# Designing a minibinder for a DUF2284 domain-containing protein

The target was a DUF2284 domain-containing protein from Eubacteriales.

Target sequence: MKNKIDRIITELYALGANKVSVIDAMDVVTNVSFRDMCKSNACGMYGKCWTCPPDCGDINQLIKSLGKYSKVLVFQTVGKLEDSYDFEGMTEHKKQFLQLVLKVKKMFISDNTEALVLGAGGCGICERCSKRDNELCRFPDLAIYSLEAYGIDVYALSKSADMKYINGQNTVTYFSAVFFN

Starting binder: KKEKRKKKYKKKAKEALKKITVLSDEDIKKLIKIVDSDNEEAVIALFQAIFFGQPSALLYLLKQ

Computed backbone of the complex, before any changes:
Amino acid sequence: MKNKIDRIITELYALGANKVSVIDAMDVVTNVSFRDMCKSNACGMYGKCWTCPPDCGDINQLIKSLGKYSKVLVFQTVGKLEDSYDFEGMTEHKKQFLQLVLKVKKMFISDNTEALVLGAGGCGICERCSKRDNELCRFPDLAIYSLEAYGIDVYALSKSADMKYINGQNTVTYFSAVFFN
Amino acid sequence: KKEKRKKKYKKKAKEALKKITVLSDEDIKKLIKIVDSDNEEAVIALFQAIFFGQPSALLYLLKQ
């Protein structure tokens, strides 16, 4: 296990992760109120992605499911923006980040290591999620849930991992966590 | 053109914040002040929460 994790950490840095850390799963802070915040549908994804509410499931059950894991691999990416209104930059960095999360998920699958791999926002695998057409997920074994869908407080996670939540002026930071044993 | 886009996103952010009923009126007022501030880091974090589905940033901003 340790050699597998060390290899994944090395690859994460090679693929552009800013910081990578392993922490105890007991240090993860959760908050059920994130589900109510998602109901506001501010980002537009509520009910439109299999890995977003309501289809992602009950937040209390998702939080409870974290308890079967003892360790968490936390990593972040940092993207440079032109200014505070560079939404195109924020979107592009999120796409790149979610592709990195997908690569990490495939590494755990290839190593036959049970893991829960979480990202930021929506799933990001399909250009248009099949939920929009009420069809089954095209890639159920690869689908990526967000940290907040599992009730994880990402600011608290950054502190537990000894990472900066914000990494400078005109930057955007995205966090991922991989729960494993 | 930049000022028109900036005004558009500020308006959209304020409208979205008012819909988050789990937050108190006081917390919503605090976040609205951040939308109008010159603190670029706080504005980016707020937009991540609102438009990019990362609500943890709202709790971060309220603790600042």

Every structure and binding outcome here was predicted by computation, with no measurement behind it.

## K to M at position 6

With K to M at position 6, in helix 1, the binder was predicted to grip the target more tightly. Both side chains lay against the target's Y85, but methionine is uncharged and probably made a better partner for the aromatic ring. This candidate became the current lead.

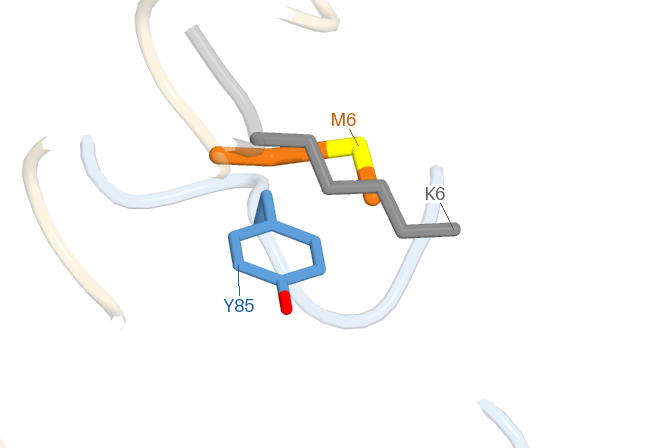
K to M at position 6 beside target Y85, with the old side chain gray, the new one orange and target residues blue. These views use one predicted model apiece and draw its polar contacts as dashes; the discussion ignores those that don't recur across predictions.

## M to Q at position 6

The M to Q swap at position 6 was classed as lowering predicted affinity. Glutamine still reached the target's Y85 and, like methionine, carries no charge. Its polar amide suggested that the benefit of methionine came from nonpolar character rather than neutrality alone. M6 stayed.

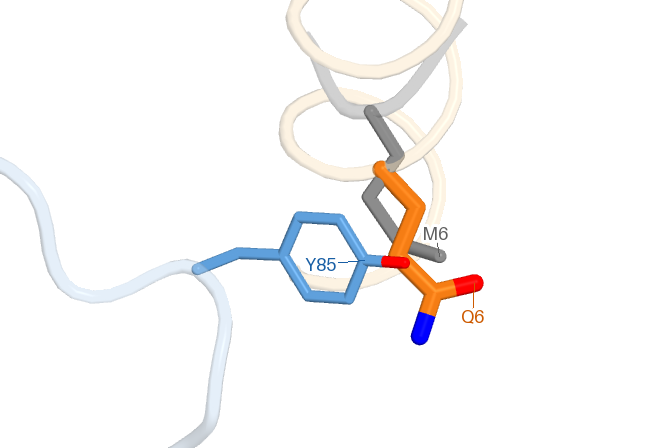
M to Q at position 6 beside target Y85.

## M to K at position 6 and Q to L at position 48

Together, M to K at position 6 and Q to L at position 48 were a loss for modelled binding. In helix 3, Q48 had touched the target's V172 and hydrogen-bonded to the backbone of its T173. Leucine met target M90, V172 and Y174 but could not make that bond. Since the candidate also restored the less favorable lysine beside target Y85, leucine could not be singled out. Neither swap was kept.

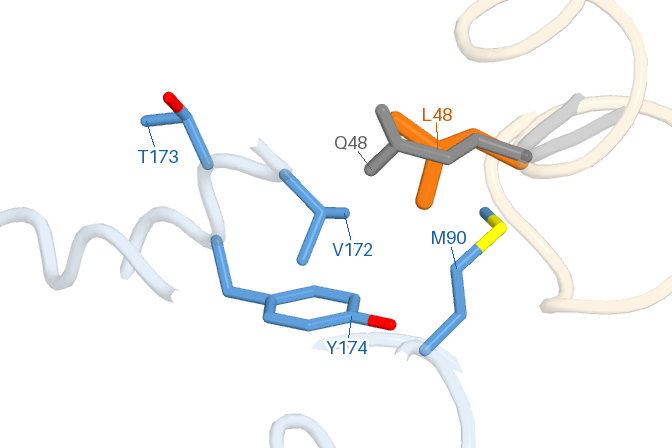
Q to L at position 48 among target M90, V172, T173 and Y174.

## K to L at position 2 and I to S at position 20

The binder with K to L at position 2 and I to S at position 20 was predicted to underperform the current lead. K2, in helix 1, had formed a salt bridge with the target's D83, which leucine only grazed. I20, in a loop, had rested on the target's M37, whereas the small serine found no lasting partner. Either loss could have mattered, and both swaps were dropped.

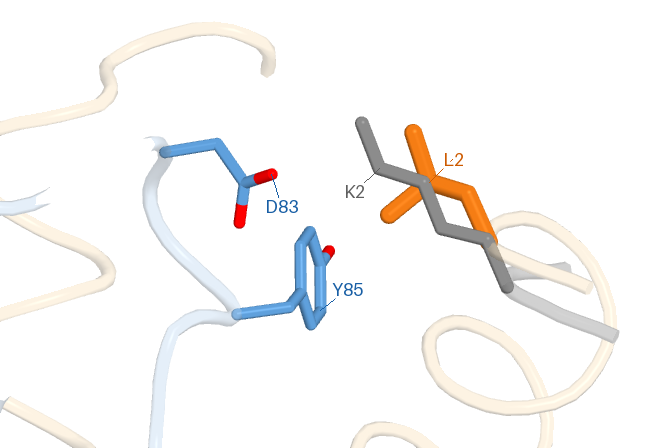
K to L at position 2 near target D83 and Y85.

## A to L at position 16

In silico, A to L at position 16 left affinity on par with the current lead. This helix 1 alanine had only brushed the target's S40 and A42, and leucine settled against A42. So small a partner probably offered little surface to bury. A16 remained.

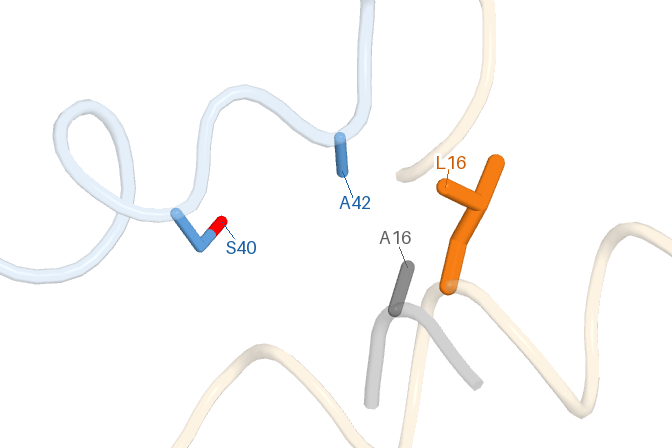
A to L at position 16 near target S40 and A42.

## I to K at position 20

Introduced into the current lead, I to K at position 20 impaired predicted binding. Lysine exchanged isoleucine's nonpolar contact with target M37 for hydrogen bonds to the M37 backbone and to target S40. Such bonds compete with water and may not have repaid the lost packing, a reading consistent with the earlier serine candidate. I20 was retained.

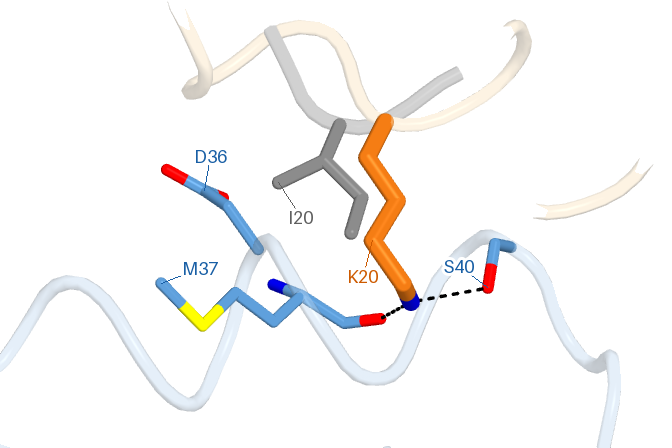
I to K at position 20 beside target D36, M37 and S40.

## A to V at position 45

The form with A to V at position 45 was expected to hold the target more tightly. In helix 3, alanine had hardly reached the target's I166, while valine pressed against both Y165 and I166. Its extra methyl groups plausibly filled space along this hydrophobic patch, although binder A57 lost its own contacts with target Y165. The candidate became the current lead.

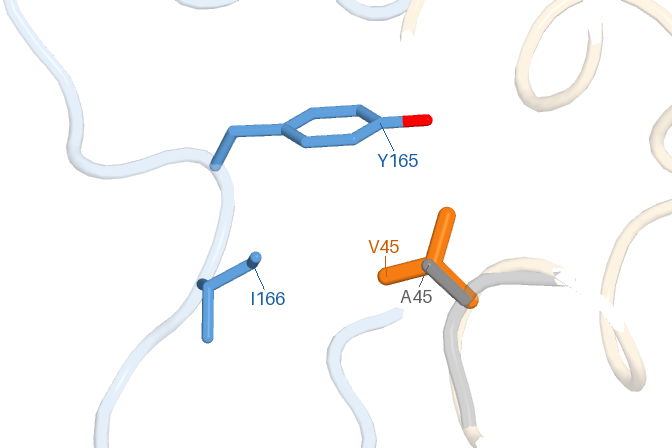
A to V at position 45 beside target Y165 and I166.

## V to F at position 43 and F to M at position 47

The pairing of V to F at position 43 with F to M at position 47 was rated as enhancing computed affinity. The two sites lay a turn apart in helix 3. F43 offered the target's Y85 a broader face than valine had, while M47 kept the old contacts with target Y85 and M90 but gave up F87. A ring next to a flexible side chain may have fitted Y85 better, though neither swap was tested alone. Both entered the current lead.

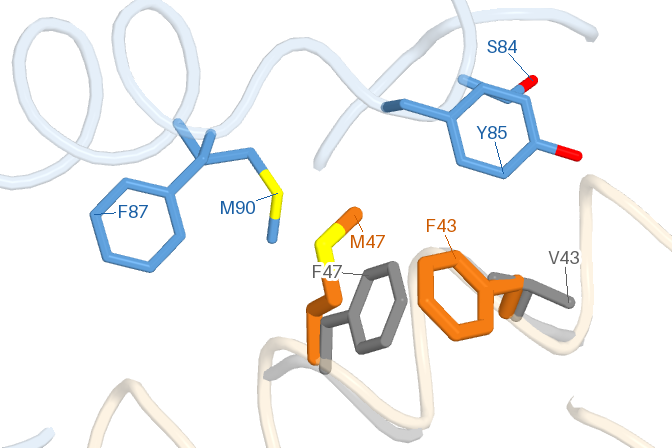
V to F at position 43 and F to M at position 47, with target S84, Y85, F87 and M90.

## Y to F at position 60

Y to F at position 60, in helix 4, was a non-event for predicted binding. Both rings lay against the target's Y155, Y165 and I166, so the tyrosine hydroxyl appeared dispensable. The current lead kept Y60.

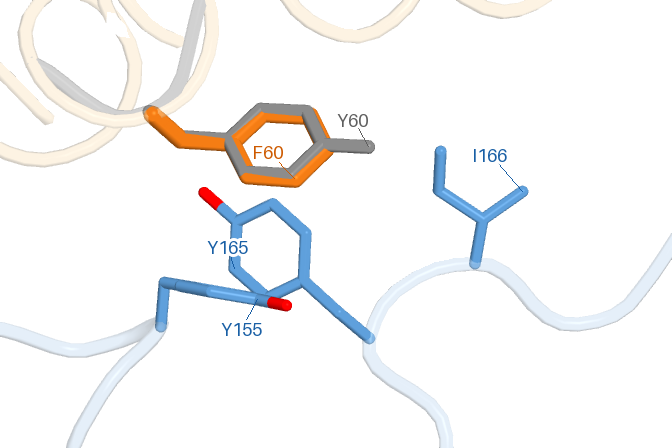
Y to F at position 60 against target Y155, Y165 and I166.

## A to K at position 16 and Q to E at position 54

The binder with A to K at position 16 and Q to E at position 54 matched the current lead in the predictions. K16 reached the target's A42 and hydrogen-bonded to its backbone. In the loop before helix 4, E54 preserved glutamine's contact with target Y174 and added A120. Neither new charge formed a salt bridge, perhaps explaining the lack of gain, and neither swap was adopted.

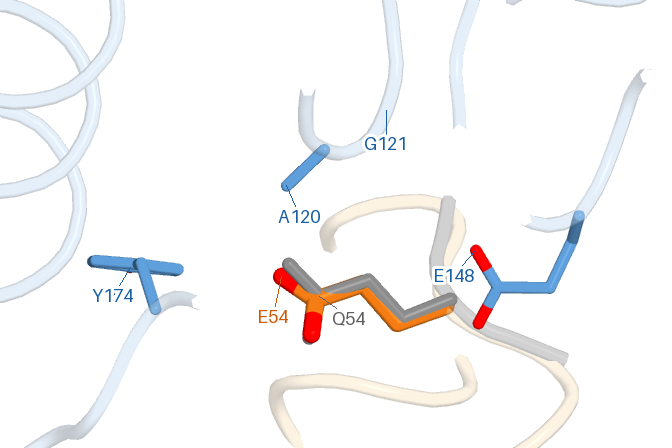
Q to E at position 54 near target A120, G121, E148 and Y174.

## I to V at position 44

After I to V at position 44, computed affinity stayed level with the current lead. This helix 3 isoleucine had touched the target's L81 and S84, and the smaller valine met those residues plus M90 and V172. Either branched side chain seemed to fit, and the wider contact brought no evident benefit. I44 stayed.

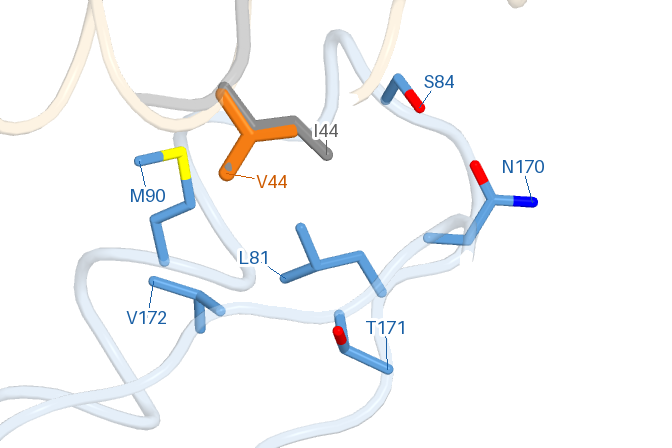
I to V at position 44 among target L81, S84, M90, N170, T171 and V172.

## V to A at position 22 and Y to F at position 60

Placed in the current lead, V to A at position 22 and Y to F at position 60 did not appreciably alter modelled binding. In the loop after helix 1, alanine still touched the target's D36 and M37, as valine had, and F60 preserved the tyrosine's contacts. With the ring swap already neutral alone, valine's extra bulk seemed unnecessary. Neither was carried forward.

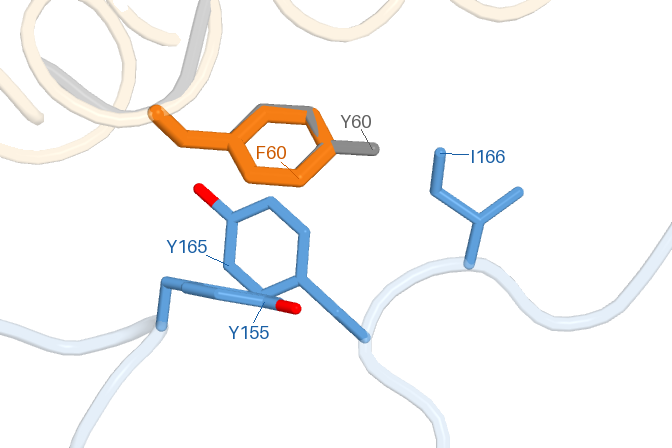
Y to F at position 60 with target Y155, Y165 and I166.

## R to S at position 5 and M to N at position 6

With R to S at position 5 and M to N at position 6, the binder was predicted to grip the target far less tightly. From helix 1, R5 had made salt bridges with the target's E82, D83, D86 and E88 and lain against Y85 and D86. Short, uncharged serine merely skimmed Y85. Asparagine still touched Y85 and hydrogen-bonded to it, but put a polar group where methionine had been preferred. Losing the charge pairing probably hurt, although the two effects were not separated. Both swaps were discarded.

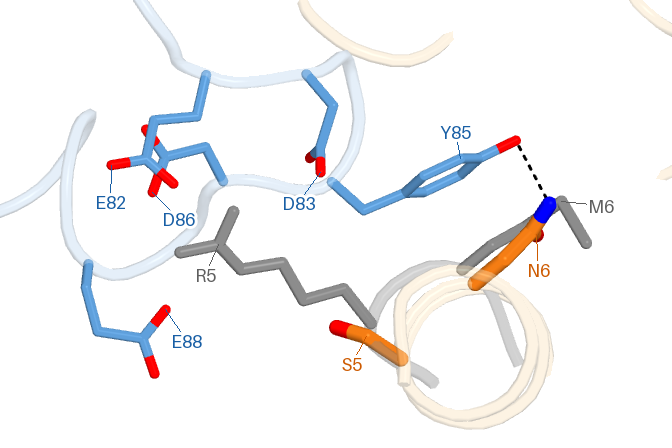
R to S at position 5 and M to N at position 6, near target E82, D83, Y85, D86 and E88.

## I to V at position 44 and L to K at position 59

The combination of I to V at position 44 and L to K at position 59 was judged to preserve predicted affinity. Valine behaved as it had alone. In helix 4, K59 maintained leucine's contact with the target's F34 and added a salt bridge to D153, while binder P55 lost contact with target F34 and C38. Gains and losses may have cancelled, and the current lead stood.

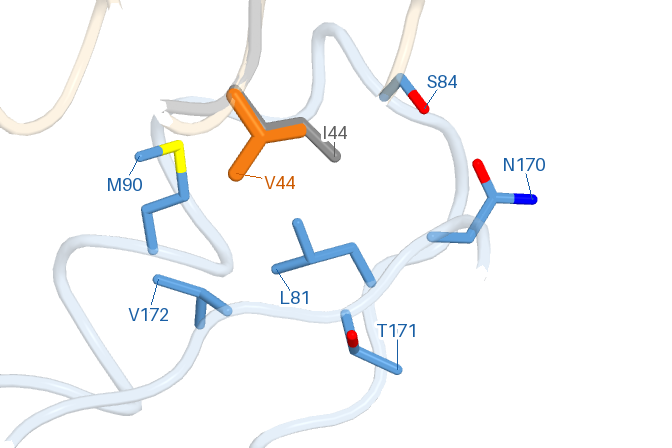
I to V at position 44 with target L81, S84, M90, N170, T171 and V172.

## K to E at position 10 and L to E at position 23

K to E at position 10 with L to E at position 23 amounted to a loss for expected binding. K10, in helix 1, had rested on the target's Y85, which glutamate scarcely reached. The loop residue L23 had only grazed target M37, but E23 made no stable contact, and neighboring V22 lost its hold on target D36 and M37. Repulsion from the acidic residues around Y85 may also have contributed, though the blame could not be divided. Neither swap survived.

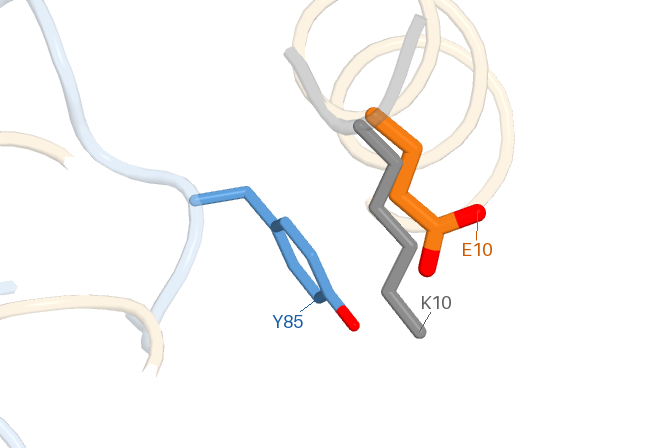
K to E at position 10 near target Y85.

## I to V at position 34

The binder with I to V at position 34 was predicted to match the current lead. Neither side chain at this helix 2 site stayed in contact with the target, so removing a methyl group probably changed little. I34 was kept.

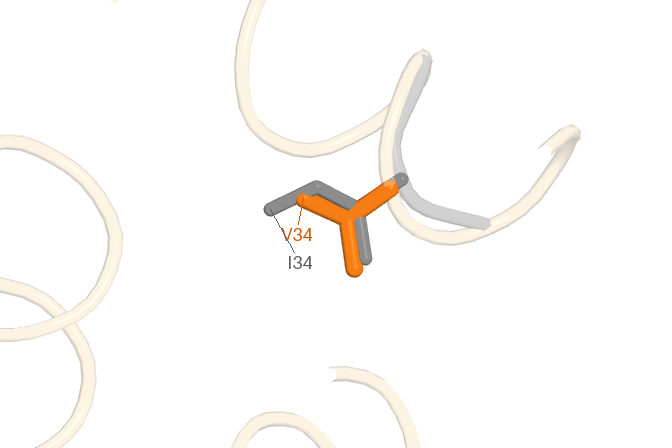
I to V at position 34, with no target residue close enough to be drawn.

## The final design

The best design carried K to M at position 6, V to F at position 43, A to V at position 45 and F to M at position 47. It was predicted to bind far better than the starting binder, with a confidently modelled interface.

Final binder: KKEKRMKKYKKKAKEALKKITVLSDEDIKKLIKIVDSDNEEAFIVLMQAIFFGQPSALLYLLKQ

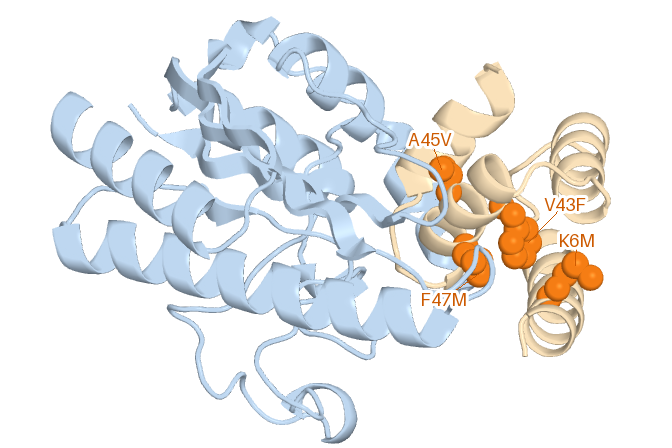
The whole final complex, with the target pale blue, the binder pale orange and side chains that differ from the start as orange spheres.

## What this target wants from a binder

The predictions favored nonpolar cover for the target's Y85, supplied by binder M6 and the F43 and M47 pair, with positive charge nearby. Binder K1 and R5 paired with the surrounding acidic residues, while K2 and K10 lay against Y85. The target's Y165 and I166 patch favored valine over alanine at binder position 45 and accepted either tested ring at position 60. Position 20 did best with hydrophobic isoleucine.

Other parts of the interface were never varied. Binder F51 and F52 covered target F87, I50 hydrogen-bonded backbone to backbone with target C43, and P55 and S56 met target F34 and E148. Q48, with its bond to the target backbone, was replaced only in a candidate that also lost M6.

The predictions argued against polar residues at positions 6 and 20 and, on evidence from paired swaps only, against removing positive charge at positions 2, 5 and 10. The swaps tried at positions 16, 22, 34, 44, 54 and 59 were tolerated without gain, so extra contacts alone were no guarantee of better predicted binding.